Student: Here is the target, an ArsR/SmtB family transcription factor from Deinococcus malanensis: MSPAVHHDVLRALADPTRQQILEVLLQAEEARRRGECFAGTISQALGLSQPTISHHMKVLVDAGLISAKKKGTSVYYCLSHQGFQVLHDHLAPYLTATSESKETT

And here is the starting design, a 68-residue minibinder: SLSKKEIKKARRGYFSDIIELLLALSDIRERREEEGESGEAEEEEARAEKALISALSEYRFLSRILNQ

Co-folded model of the target and the binder:
């Protein structure tokens, strides 16, 4: 995978608004797994206009962090593995260095 | 004492720092590849890696607090 594609993923993740969008989508997915309805919308949760939301969603889709799915006439978004694998691969060398061995007095 | 909302906001700040440091490391390594090795470039990379490890440690610490 080229460095330009990896930078696109990282730049998509750097924006606090897109981080909050991903948090909302994760909450919605967790609610569905518990058999609950998620009542909130991204617009209501974040106070953003539809054009602003559409822009952020396009950036996230293009980065492989979310996927757009159709269900009838509606579109919904799911978290996607591809972009998060890129993040994990960049962090993997450092995960051991920040491990539980930090116990001292 | 900090609320869960304040802790989550701080954690997002560390996450942003982590991402910016990953981008910076990519830029540093590209410059070293183009210009060759130097002591100054080696130190720049080491400082960025140390900052990344620190930010990641803080992020993981706050995550543990939120899960308690």
């Amino acid at each position: 995978m080229s460095p330009a594609v990896h930078h696109d993923v990282l730049r998509a993740l750097a924006d606090p608004t897109r981080q909050q969008i991903l948090e909302v989508l994760l909450q919605a997915e967790e609610a569905r797994r518990r058999g609950e309805c998620f009542a909130g919308t991204i617009s209501q949760a974040l106070g953003l206009s539809q054009p602003t939301i559409s822009h952020h969603m396009k950036v996230l889709v293009d980065a492989g962090l979310i996927s757009a799915k159709k269900k009838g006439t509606s579109v919904y978004y799911c978290l996607s593995h591809q972009g998060f694998q890129v993040l994990h691969d960049h962090l993997a060398p450092y995960l051991t260095a920040t491990s539980e061995s930090k116990e001292t007095t | 004492s900090l609320s869960k909302k304040e802790i989550k906001k701080a954690r997002r700040g560390y996450f942003s720092d982590i991402i910016e440091l990953l981008l910076a490391l990519s830029d540093i390594r590209e410059r070293r590849e183009e210009e060759g090795e130097s002591g100054e470039a080696e130190e720049e990379e080491a400082r960025a890696e140390k900052a990344l490890i620190s930010a990641l440690s803080e992020y993981r610490f706050l995550s543990r607090i939120l899960n308690q």

How does it sit?

Tutor: All the structures and binding effects we discuss are computed, not measured. The binder's first helix lays Phe15, Ile19, Leu22 and Leu23 across a largely nonpolar patch that includes target Leu10, Leu13, Ala14, Leu87 and Leu91. Binder Arg12, Ser16 and Ser26 add polar contacts alongside. The second helix covers target Tyr94, Leu95 and Thr98.

Student: Would the binder edits Arg12→Tyr and Leu56→His strengthen its predicted grip?

Tutor: No, they are predicted to weaken it greatly, leaving no reliable binding arrangement. Tyrosine cannot reproduce Arg12's salt bridge with target Glu23, and histidine is more polar than the leucine resting against target Tyr94, Leu95 and Thr98. Either could be responsible.

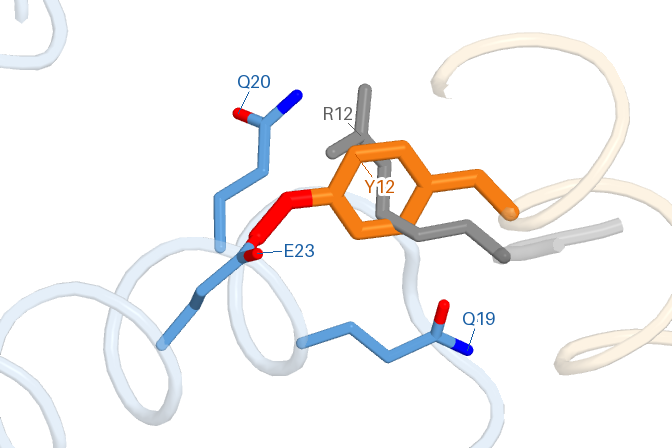
Arg12→Tyr near target Gln19, Gln20 and Glu23, with the old side chain gray, the new one orange and target residues blue. Each close-up shows one of several predicted models, with close polar atoms joined by dashes; a bond that most other predictions lack is treated as absent in the text.

Student: Is a mutant with Leu22→Val and Arg60→Phe predicted to bind less well than the running best, still our starting design?

Tutor: Yes, much weaker binding is predicted, and its placement is uncertain. Valine may fall short of target Leu10, His90 and Leu91, while phenylalanine cannot make Arg60's hydrogen bonds to target Thr98 and the Leu95 backbone.

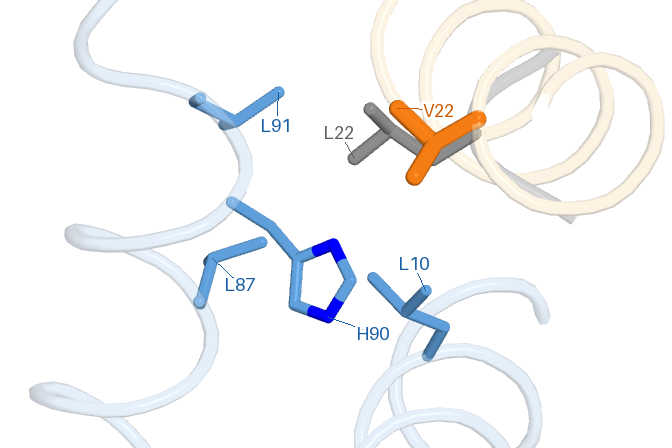
Leu22→Val beside target Leu10, Leu87, His90 and Leu91.

Student: What would you expect from Arg29→Lys, Glu49→Gly, Leu52→Gly and Ile53→Val?

Tutor: The predictions point to far weaker binding, with no dependable fit. All the original residues contact target Tyr94, Arg29 and Glu49 through hydrogen bonds. Shortening them plausibly uncovers that ring, and the glycines may also loosen the binder's second helix.

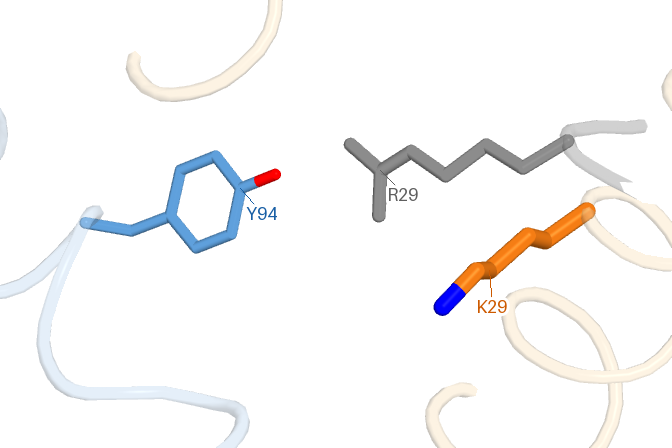
Arg29→Lys near target Tyr94, with the mutant overlaid on the earlier design's pose.

Student: How would you describe the impact of Ser16→Lys and Leu23→Ile?

Tutor: Positive in the predictions, so this becomes the running best. Lys16 rests against target Ala14, giving up serine's hydrogen bonds to that residue's backbone and to target Gln19. Ile23 keeps target His7 and Leu10 but loses Arg11. Elsewhere, binder Leu22 leaves target Leu10, while the binder's Arg12 backbone gains a hydrogen bond to target Gln19. The helix may settle differently, but these contacts don't clearly explain the gain.

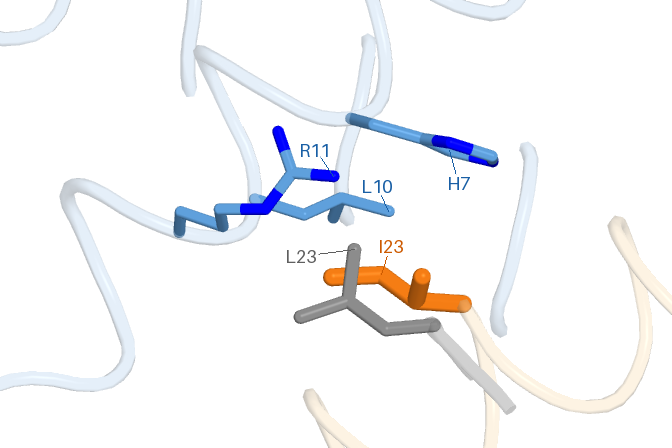
Leu23→Ile beside target His7, Leu10 and Arg11.

Student: Would Leu22→Ser with Leu25→Ile tighten the modelled hold?

Tutor: No, the predicted hold is far weaker. Ser22 touches target Leu10 and hydrogen-bonds to His90, but loses leucine's contacts with Leu91 and Tyr94. Ile25 only grazes target Tyr94, where leucine sat snugly. Binder Ile18 reaches target Leu91, yet Arg12's backbone hydrogen bond and Lys16's contact disappear. A new hydrogen bond apparently cannot repay these losses.

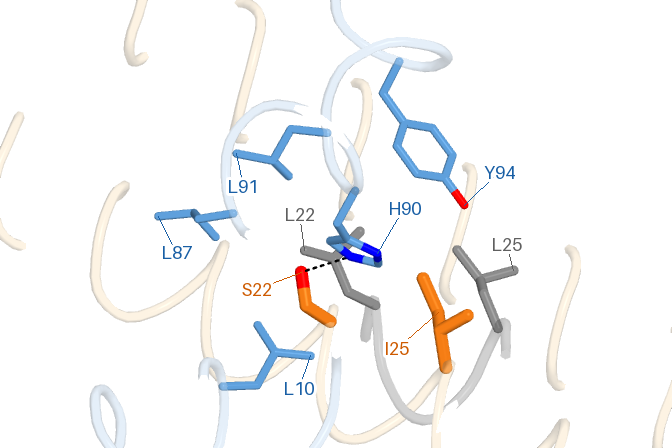
Leu22→Ser and Leu25→Ile with target Leu10, Leu87, His90, Leu91 and Tyr94.

Student: Is poorer binding expected from Phe15→His and Ile53→Ser?

Tutor: Yes, it is predicted to be far poorer, with no trustworthy arrangement. Phe15 lies against target Leu13, Gln19 and Leu87, where a smaller, polar ring may fit badly. Ile53 only brushes target Tyr94 and Thr98, though serine could also disturb the binder's own packing.

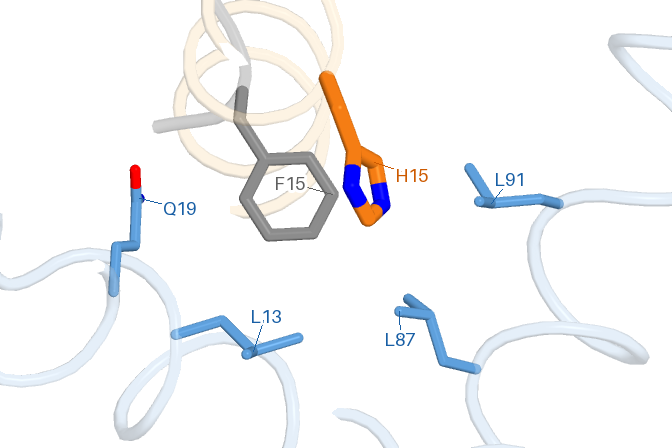
Phe15→His among target Leu13, Gln19, Leu87 and Leu91.

Student: What might Leu22→Ala and Leu52→Phe do to binding?

Tutor: They are expected to weaken it severely, and the computed placement is unreliable. Alanine would leave space beside target His90, Leu91 and Tyr94, while phenylalanine might crowd that tyrosine, which Leu52 already touches.

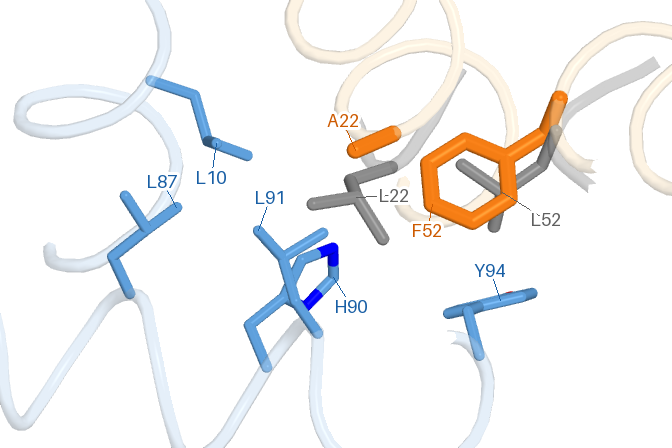
Leu22→Ala and Leu52→Phe near target Leu10, Leu87, His90, Leu91 and Tyr94.

Student: How would you judge Phe15→Tyr, Ile19→Leu, Leu22→Tyr and Leu56→Met together?

Tutor: Strongly negative in the predictions, with no convincing fit. Ile19 meets target Leu10, Leu13 and Ala14, and the other edited positions also face target leucines. The replacements are broadly hydrophobic, so changed shapes or buried tyrosine hydroxyls may be the trouble.

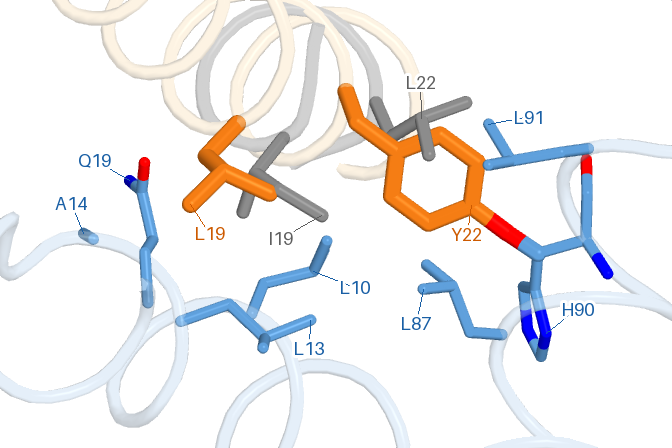
Leu22→Tyr and Ile19→Leu with target Leu10, Leu13, Ala14, Gln19, Leu87, His90 and Leu91.

Student: Would Lys16→Ser and Arg60→Gln strengthen the computed grip?

Tutor: No, they are predicted to weaken it. Ser16 recovers its hydrogen bonds to target Ala14 and Gln19, and Gln60 keeps arginine's bond to target Thr98. Binder Leu22 regains target Leu10, but Arg12 loses its backbone bond to target Gln19. The contacts alone hardly explain the decline.

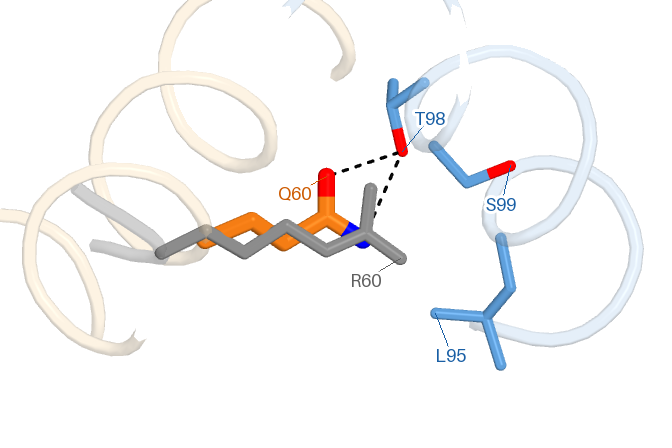
Arg60→Gln near target Leu95, Thr98 and Ser99.

Student: Is the mutant with Lys8→Arg and Ile23→Tyr predicted to bind less well than the running best?

Tutor: Yes, much weaker binding is expected, and the arrangement is doubtful. Lys8 scarcely reaches target Gln27, and arginine keeps its charge. I would sooner suspect tyrosine's bulk where Ile23 meets target His7 and Leu10, though neither edit appears alone.

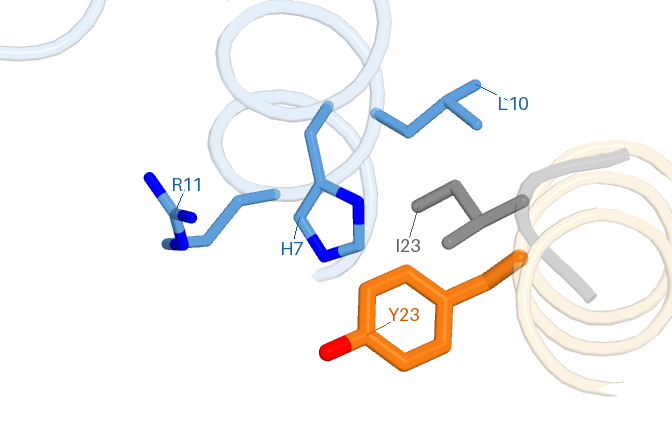
Ile23→Tyr beside target His7, Leu10 and Arg11.

Student: What do you expect of Arg12→Phe and Phe15→Tyr?

Tutor: A large loss of predicted binding, without a credible placement. Arg12 lies along target Gln19 and Gln20 and pairs with Glu23, a polar setting ill suited to phenylalanine. Tyr15 also brings a hydroxyl toward the target's leucines.

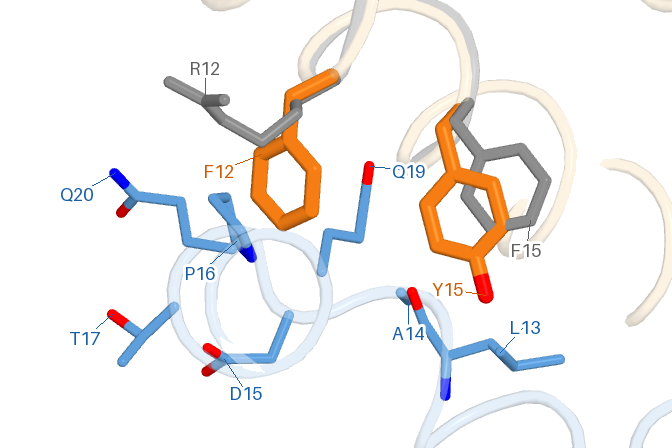
Phe15→Tyr and Arg12→Phe, overlaid on the earlier design's pose, near target Leu13, Ala14, Gln19 and Gln20.

Student: What is the impact of Arg12→Trp, Ser26→Leu, Glu49→Ala and Leu52→Gln?

Tutor: Very negative as modelled, with no settled fit. The new side chains cannot supply Arg12's salt bridge, Ser26's hydrogen bond to target His7 or Glu49's to target Tyr94. Gln52 also puts a polar group where leucine covered that ring. We cannot apportion the blame.

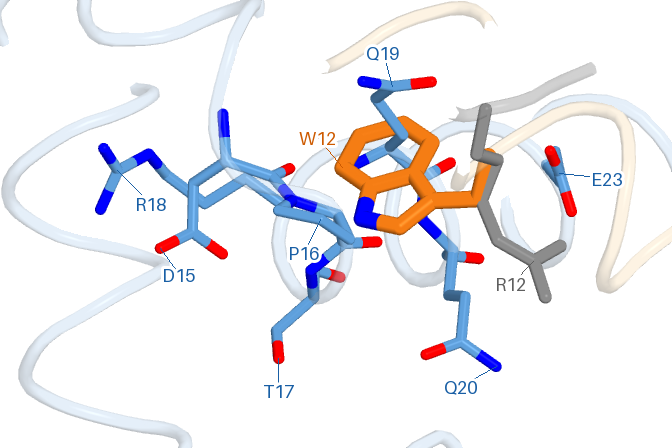
Arg12→Trp, overlaid on the earlier design's pose, near target Pro16, Gln19, Gln20 and Glu23.

Student: Would Arg11→His and Phe15→Tyr improve the modelled grip?

Tutor: No, predicted binding falls sharply and the placement becomes uncertain. Binder Arg11 only skims target Glu23, so suspicion leans toward Tyr15, although losing a positive charge near that glutamate might matter too.

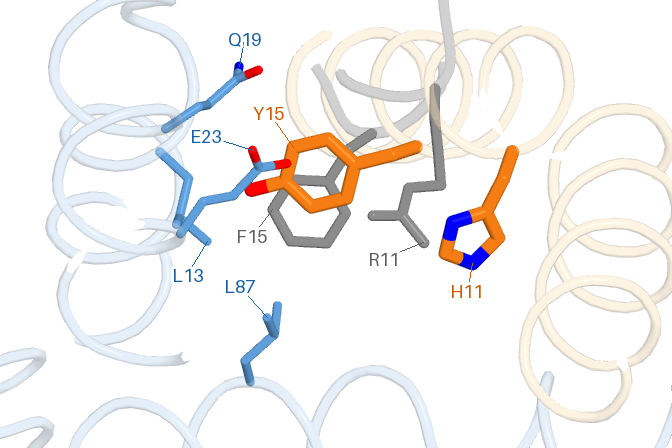
Phe15→Tyr and Arg11→His with target Leu13, Gln19, Glu23 and Leu87.

Student: Is weaker binding predicted for Phe15→Tyr with Leu25→Thr?

Tutor: Yes, it is expected to be far weaker, again with no reliable fit. Threonine offers target Tyr94 less nonpolar surface than Leu25 does. Tyr15 keeps recurring in poor mutants, suggesting its hydroxyl is unwelcome near target Leu13 and Leu87, but it always has company.

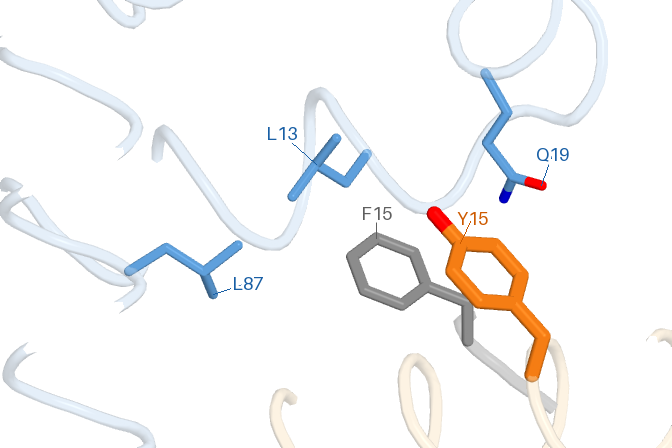
Phe15→Tyr beside target Leu13, Gln19 and Leu87.

Student: What would Phe15→Thr, Ile19→Lys, Leu22→Ala and Ile23→Val do?

Tutor: They are predicted to weaken binding drastically, leaving its geometry unclear. They shrink much of the first helix's hydrophobic face and put a charge against target Leu10, Leu13 and Ala14, which offer no acidic partner.

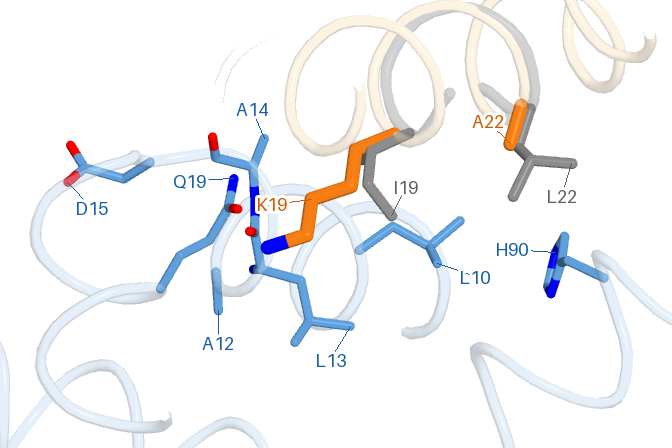
Ile19→Lys and Leu22→Ala, overlaid on the earlier design's pose, near target Leu10, Leu13, Ala14 and His90.

Student: How would you describe the effect of Ile19→Ala, Ser26→Leu, Ser57→Arg and Arg60→Gln?

Tutor: Positive, by the predictions, making this the new running best. Ala19 keeps target Ala14 but leaves Leu10 and Leu13. Leu26 trades serine's hydrogen bond to target His7 for packing against His6, His7 and His90. Arg57 reaches target Thr98, where serine had no lasting contact, and Gln60 retains the hydrogen bond there.

Meanwhile, binder Asp27 hydrogen-bonds to target His7, binder Lys16 meets target Pro16, and binder Leu22 regains target Leu10. Perhaps the smaller alanine lets its neighbors settle closer, but no single edit earns the credit. Leu26 and Gln60 both appeared in poorer mutants, so an edit's company matters.

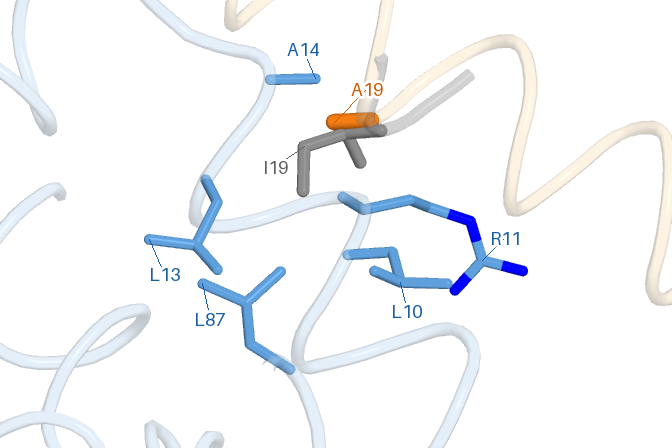
Ile19→Ala with target Leu10, Arg11, Leu13, Ala14 and Leu87.

Student: Would Lys16→Ser with Arg29→Phe strengthen the computed grip?

Tutor: Yes, they are predicted to strengthen it, and both carry forward. Ser16 loses lysine's contact with target Pro16 but still touches Ala14, and hydrogen-bonds to its backbone and to target Gln19. Phe29 gives up arginine's hydrogen bond to target Tyr94 and makes no steady target contact. Serine's bonds may help, but the same edit featured in a poorer mutant, so the surroundings or Phe29 may matter.

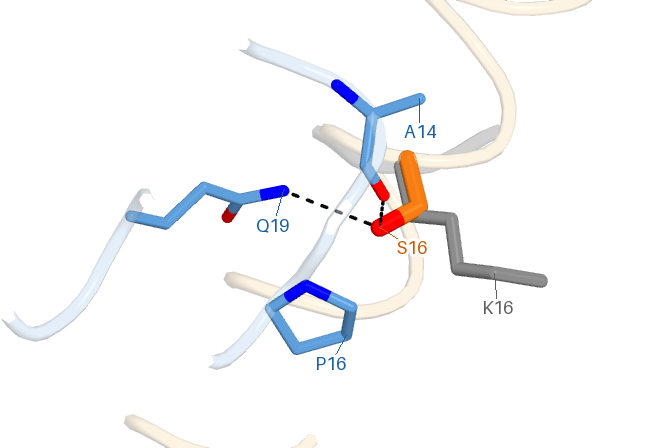
Lys16→Ser beside target Ala14, Pro16 and Gln19.

Student: Which design is best overall?

Tutor: That last mutant, with a confidently modelled interface and far better predicted binding than the start. It carries Ile19→Ala, Leu23→Ile, Ser26→Leu, Arg29→Phe, Ser57→Arg and Arg60→Gln, with Ser16 restored. Its sequence is: SLSKKEIKKARRGYFSDIAELLIALLDIFERREEEGESGEAEEEEARAEKALISALREYQFLSRILNQ

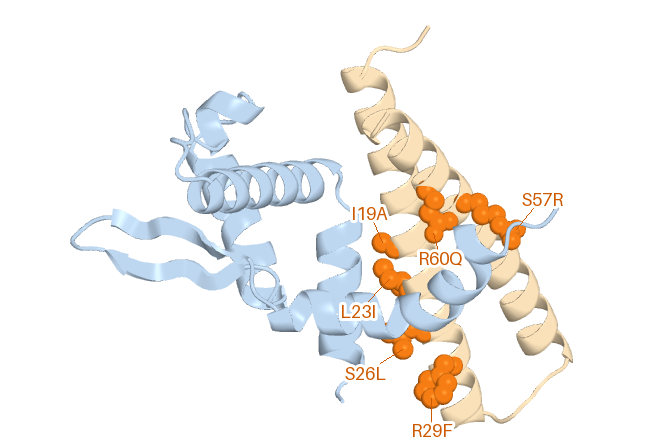
The final complex, with the target pale blue, the binder pale orange and side chains that differ from the start as orange spheres.

Student: So what does this target want from a binder?

Tutor: The predictions favor a well-fitted hydrophobic face on the first helix: Phe15 against target Leu13 and Leu87, Leu22 against target Leu10, His90 and Leu91, Ile23 beside target Leu10, and Leu26 among the target's histidines. Position 19 can be as small as alanine.

Around that face they favor polar partners: Arg12 for target Glu23, Ser16 for target Gln19 and the Ala14 backbone, and Asp27 for target His7. On the second helix, Glu49, Leu52, Ile53 and Leu56 enclose target Tyr94, while Arg57 and Gln60 meet target Thr98.

Since the edits always come in groups, the warnings are inferences. The predictions argue against aromatic residues at binder position 12, replacing Phe15 or Leu22, putting lysine at 19 or tyrosine at 23, and stripping away the side chains around target Tyr94.